The target was the cytochrome c biogenesis ATP-binding export protein CcmA, from Pseudomonadota.

Target sequence: MPPAQLLVDNLECQRGDRVLFSGLNFQVEAGQLLLVEGENGAGKTSLLRLLCGLSRPAAGEVRWRGENIARHRAQFHNDMAYFGHHGGVKLELTALENLVAASALRRHVTVIEMEEALYQVGLGGFEDIPGRRLSAGQKQRLALARLLLSQATLWIMDEPFTALDVDGIALVGGLLERHAANGGLAVLTSHQPVELKTDLHRLRLG

Starting minibinder sequence: SNYGYNPKVFLEGFLAGEDEDVLREEVLKEQKTPDSLFEFFVFIALNFPMTDENGEKLVDFFDKTLFRLFEILKEEAKQ

Co-folded model of the target and the binder:
Amino acid sequence: MPPAQLLVDNLECQRGDRVLFSGLNFQVEAGQLLLVEGENGAGKTSLLRLLCGLSRPAAGEVRWRGENIARHRAQFHNDMAYFGHHGGVKLELTALENLVAASALRRHVTVIEMEEALYQVGLGGFEDIPGRRLSAGQKQRLALARLLLSQATLWIMDEPFTALDVDGIALVGGLLERHAANGGLAVLTSHQPVELKTDLHRLRLG
Amino acid sequence: SNYGYNPKVFLEGFLAGEDEDVLREEVLKEQKTPDSLFEFFVFIALNFPMTDENGEKLVDFFDKTLFRLFEILKEEAKQ
Repeated sequence: MPPAQLLVDNLECQRGDRVLFSGLNFQVEAGQLLLVEGENGAGKTSLLRLLCGLSRPAAGEVRWRGENIARHRAQFHNDMAYFGHHGGVKLELTALENLVAASALRRHVTVIEMEEALYQVGLGGFEDIPGRRLSAGQKQRLALARLLLSQATLWIMDEPFTALDVDGIALVGGLLERHAANGGLAVLTSHQPVELKTDLHRLRLG
Repeated sequence: SNYGYNPKVFLEGFLAGEDEDVLREEVLKEQKTPDSLFEFFVFIALNFPMTDENGEKLVDFFDKTLFRLFEILKEEAKQ
């Protein structure tokens, strides 16, 4: 299997007639965490959408393990996971039911694994609580449990530290550090300072 | 079942050739921000394997739906 590498080659992103960025080149190797910085409107969220393979670049390409993601979408998507603002929580489902629904199509995941993931993110005892009764911070923790259960090599995370208390910030930081230590990769955005024990590579848009 | 609410129901309709304008309107009833719209489609892409051809069609549908959402948001800002 080719080594885990995300490579962005001469990437251009447009929204309507406006070029958000062009000529963008970078790579992320196994064990590296990349922080994407820039002012609002510089294209951070648009870059993440391109990296997820859900937007078509105006020029250039994104490669995963040496292959253009547009020609290898299923393989790429099997190897990556996304964490975003809304967390994707189904409000009518319990925390455990949310994990069952998210896991059923991707890989076999046991109830024991799901309960352990909930425990790891601080939702032990909340297995039967409907999503609508979870706080915003608890919904984010549920989305982190889904991220863990994905076993994805590449994490693409939009503002993972936003609206977290001290314990939540420490949780996300620890998950990122362990992911990198195990050879994983991550691309994340943040509008607040991020300090990790693992080296944090930085990319400035704008 | 609701196209804009349930990703599996949406994808089944999309792949069965349902009218894209109908699908788009139903999605935009439930997905009111660019982030929620993106997260709806990223969930589909990550959890429902499909051919490269169908993946390209989904990307095209998402792009057009996002464009339509921005048009709606611009019109609302004028009010």

All structures and binding outcomes described here come from computation rather than measurement.

## Mutant 1

D35S+E56I underperformed the starting design by a wide margin in silico. The binder's Asp35, in helix 3, had formed a salt bridge with target Arg49, while its Glu56, in helix 4, had paired with target Arg56 and Arg73. The mutant could not be placed reliably, perhaps because it lacked both charges facing these arginines.

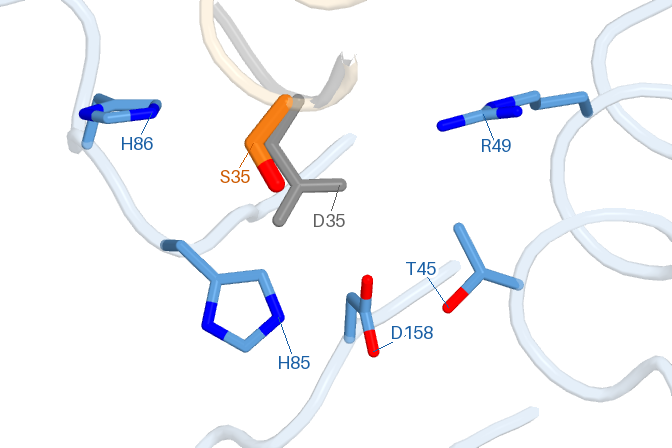
D35S is overlaid on the earlier pose near target Arg49, His85 and Asp158, with the old side chain gray, the new one orange and target residues blue. Only one of the repeated predictions is pictured each time, with dashes for its possible hydrogen bonds; the text follows the consensus of the predictions, so the two can differ.

## Mutant 2

D35P+N47Y also fell far short of the start, and yielded no dependable pose. Proline removed the charge at position 35 and may have disturbed helix 3, while tyrosine added bulk where the binder's Asn47 had rested against target Leu105. Either change could have been responsible.

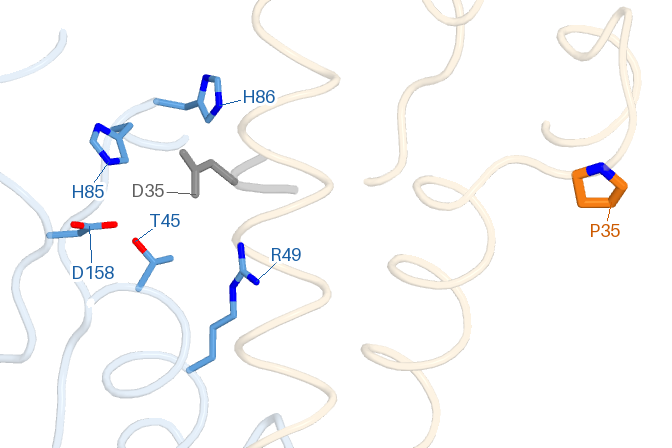
D35P is superimposed on the earlier pose beside target Arg49 and His85.

## Mutant 3

With F41Y+D60G, the binder heavily underperformed in silico. Its Phe41 and Asp60 had only grazed target Leu54 and Arg56, respectively, so their contacts did little to explain why the pose became uncertain. Glycine may have loosened the helix, or the new hydroxyl may have suited a nonpolar site poorly.

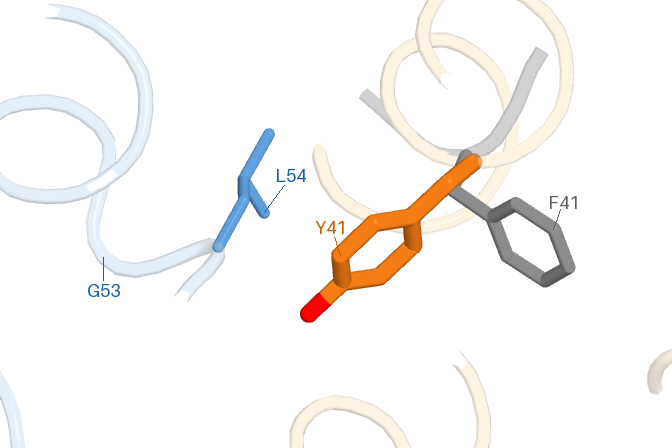
F41Y is shown with target Gly53 and Leu54.

## Mutant 4

D35E+P49N underperformed the start, which remained the current lead. Despite keeping the negative charge, the binder's longer Glu35 held neither the salt bridge to target Arg49 nor the packing on His85. Its new loop residue, Asn49, merely brushed target Asn78.

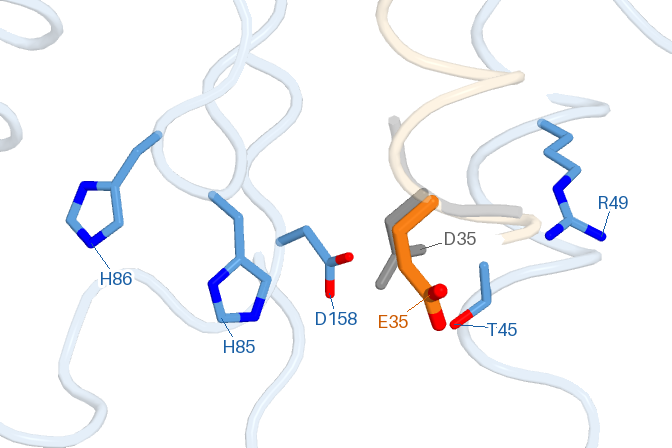
D35E appears among target Thr45, Arg49, His85, His86 and Asp158.

## Mutant 5

D63E outperformed the start in silico and became the current lead. In binder helix 4, Asp63 had made no lasting contact, whereas Glu63 formed both a salt bridge with target Arg56 and a hydrogen bond to its backbone. One extra methylene probably brought the carboxylate within reach. The gain came even though the binder's Asp35 lost its bridge to target Arg49.

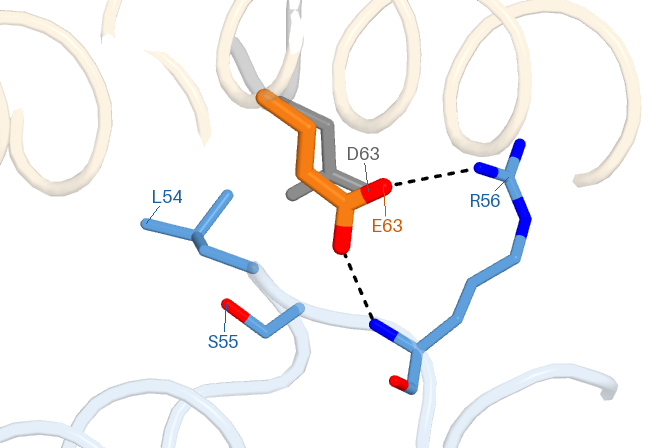
D63E is shown beside target Leu54, Ser55 and Arg56.

## Mutant 6

A45I+E56R greatly underperformed the current lead. The binder's Ile45 kept alanine's contact with target His77 and also reached Leu54. Reversing the charge at binder position 56, however, removed the salt bridges to target Arg56 and Arg73, a loss that plausibly outweighed the added packing.

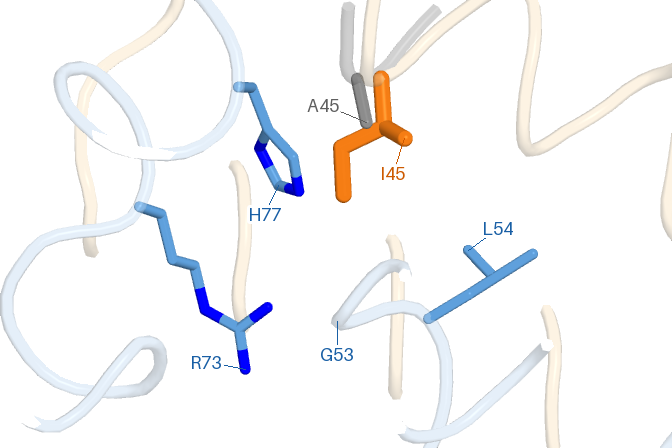
A45I is drawn with target Leu54, Arg73 and His77.

## Mutant 7

The single change E39D underperformed sharply in silico. From binder helix 3, Glu39 had packed against target Tyr82, Gly84 and His86 and hydrogen-bonded to the backbone of His85, His86 and Gly87. Aspartate retained only the bond to His86. With the charge unchanged, this suggested that the target loop called for glutamate's length.

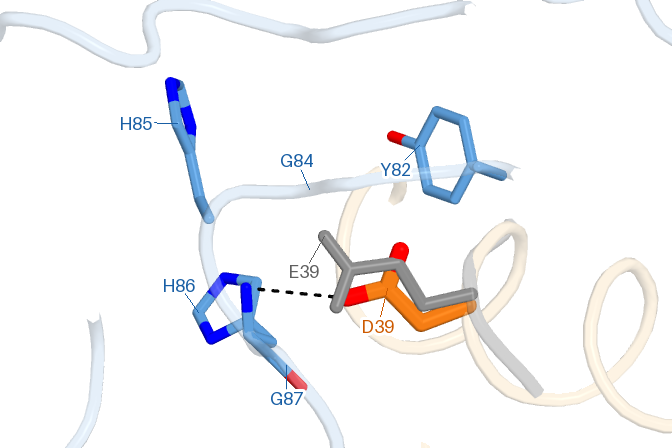
E39D is shown with target Tyr82 and Gly84 through Gly87.

## Mutant 8

A45V+V59I finished far behind the current lead. The binder's Val45 added packing on target Leu54. In helix 4, Ile59 kept valine's contact with target Leu54 but traded Ser55 and Arg56 for Arg73, and the binder's Asp52 lost its hold on target Arg71 and Arg73. The larger side chain at 59 may have unsettled that helix.

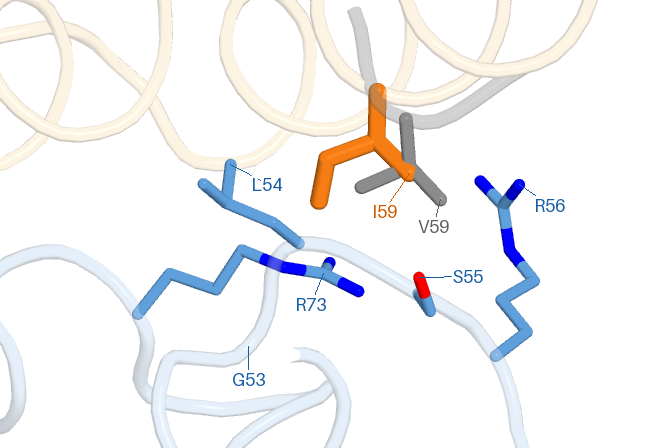
V59I appears near target Leu54, Ser55, Arg56 and Arg73.

## Mutant 9

E56R+V59L severely underperformed in silico, with no trustworthy binding pose. The binder again had a positive charge where glutamate had paired with two target arginines, and a larger residue where Val59 had fitted against target Leu54, Ser55 and Arg56. Repulsion, crowding or both were plausible causes.

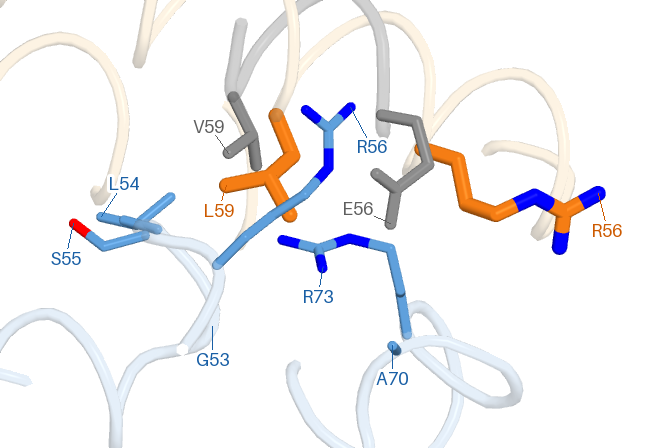
E56R+V59L is shown with target Leu54, Ser55, Arg56 and Arg73.

## Mutant 10

On its own, D35N underperformed the current lead by a large margin and left the pose unresolved. The contacts did not explain this: the binder's Asp35 no longer bridged to target Arg49, and it lay near the like-charged target Asp158. Even so, every mutant that replaced this aspartate had fared worse.

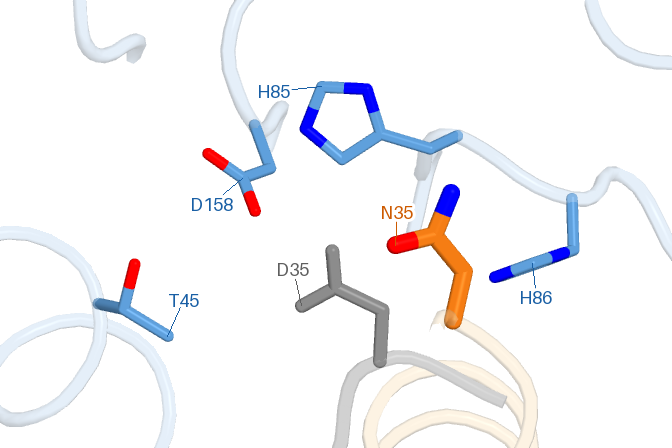
D35N is overlaid on the earlier pose near target His85, His86 and Asp158.

## Mutant 11

S36D+N47F markedly underperformed in silico. In binder helix 3, Asp36 only skimmed target His86, where serine had packed. Phe47 lay against target Ala102 and Arg106 instead of Leu105, which also lost contact with the binder's Phe43. The bridge from binder Asp35 to target Arg49 returned, but evidently could not compensate.

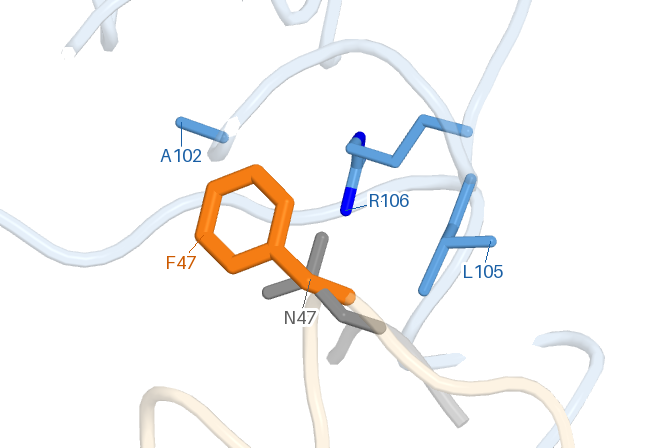
N47F is drawn beside target Ala102, Leu105 and Arg106.

## Mutant 12

A45V+F67D outperformed the current lead in silico, and both changes were carried forward with D63E. The binder's Val45 packed on target Leu54 as well as His77, while position 67 made no stable contact before or after. Elsewhere, binder Phe41 settled against target Leu54, and binder Glu63 gained a hydrogen bond to target Ser55.

Fuller burial of that leucine may have helped, although neither change was tested alone. The result also cast suspicion on V59I in mutant 8, which shared A45V.

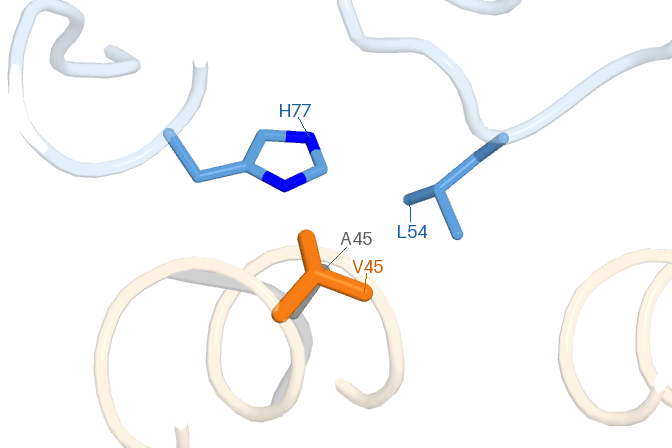
A45V is shown with target Leu54 and His77.

## Mutant 13

V42R+D52E underperformed the new current lead. The binder's Val42 had nestled against target Cys52, Leu54 and Tyr82. Arginine left that largely nonpolar patch for target His77 and the like-charged Arg106, and the pose shifted, suggesting a poor fit for a long, charged residue. The binder's Glu52 still packed on target Arg71 but lacked aspartate's hydrogen bond to the Arg73 backbone.

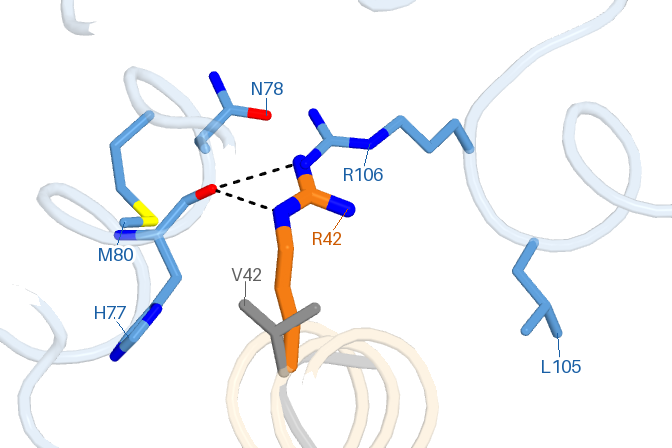
V42R appears near target His77 and Arg106, with the old binder laid onto the new pose.

## Mutant 14

In silico, S36N+N47I did far worse than the current lead and gave no reliable pose. The binder's Ser36 had lightly touched target His86, and its Asn47 had packed on target Leu105. Position 47 may favor a small polar residue over tyrosine, phenylalanine or isoleucine, but each came with a second change.

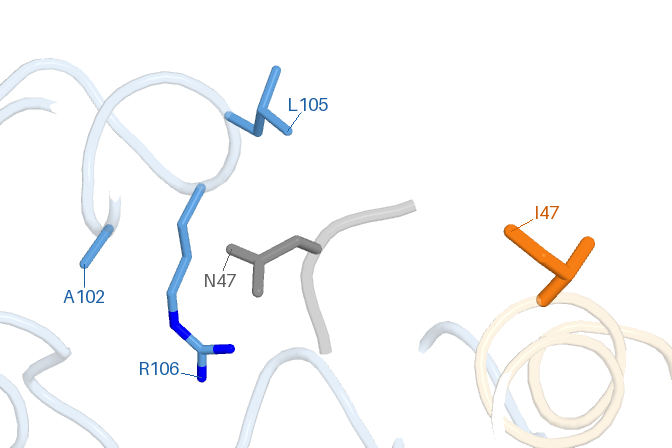
N47I is superimposed on the earlier pose beside target Ala102, Leu105 and Arg106.

## Mutant 15

F38V+F41Y strongly underperformed, and its placement on the target was uncertain. The binder's Phe38 had spanned target Arg49, Cys52, Leu54 and Tyr82, a surface probably too broad for valine. F41Y, also present in mutant 3, may have contributed by adding polarity to a ring that had packed on target Leu54.

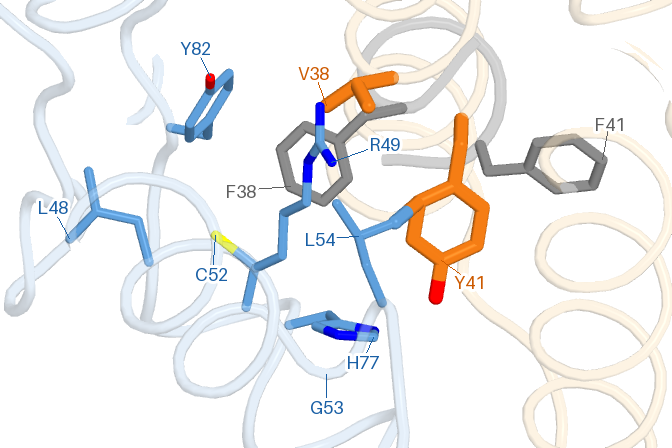
F38V+F41Y is shown with target Arg49, Cys52, Leu54 and Tyr82.

## Mutant 16

Y5E+F70E outperformed the current lead in silico, and both changes were kept. In binder helix 4, Phe70 had packed against target Arg15, whereas Glu70 formed a salt bridge with it. Binder loop position 5 had no persistent contact in either form, so the new charge pair was the likelier cause, though it was not isolated.

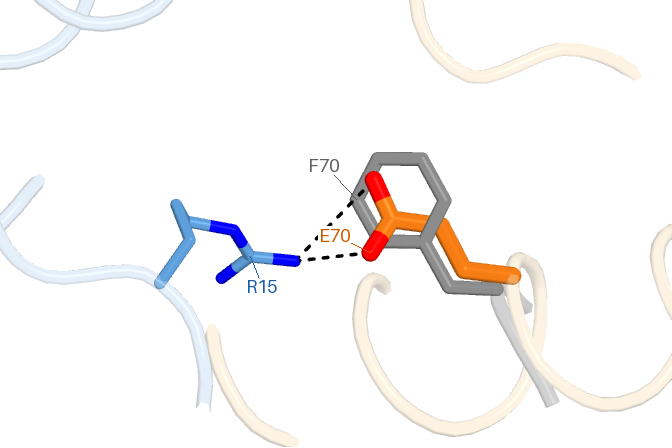
F70E is drawn next to target Arg15.

## The final design

The best design overall, Y5E+A45V+D63E+F67D+F70E, far outperformed the start in silico. In its confidently predicted interface, the binder's Asp67 joined Glu70 in pairing with target Arg15.

Final sequence: SNYGENPKVFLEGFLAGEDEDVLREEVLKEQKTPDSLFEFFVFIVLNFPMTDENGEKLVDFFEKTLDRLEEILKEEAKQ

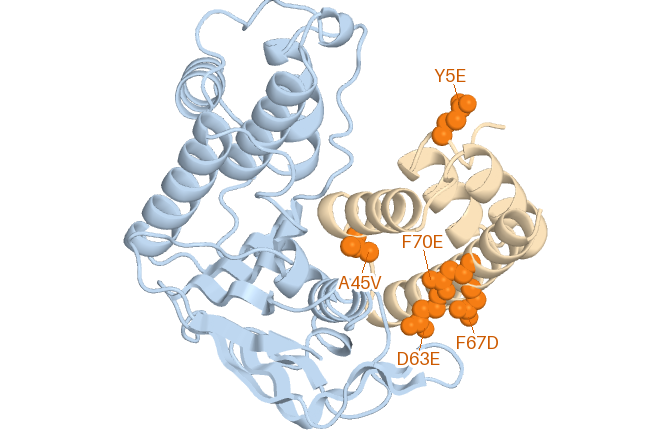
The whole final complex shows the target in pale blue and the binder in pale orange, with side chains that differ from the start as orange spheres.

## What the predictions favored

The predictions favored a hydrophobic center around target Leu54, supplied by the binder's Phe38, Phe41, Val42, Val45, Val59 and Phe62. Around it, they favored acidic binder residues facing target arginines: Glu56 for Arg56 and Arg73, Glu63 for Arg56, and Asp67 and Glu70 for Arg15. Length mattered as well as charge, since glutamate outperformed aspartate at binder positions 39 and 63, where it bonded to target loop backbones.

The clearest changes to avoid in the binder were shortening Glu39 and replacing Asp35. Paired changes argued, less directly, against arginine at 42 or 56, a smaller residue at 38, tyrosine at 41, and larger side chains at 36, 47 or 59.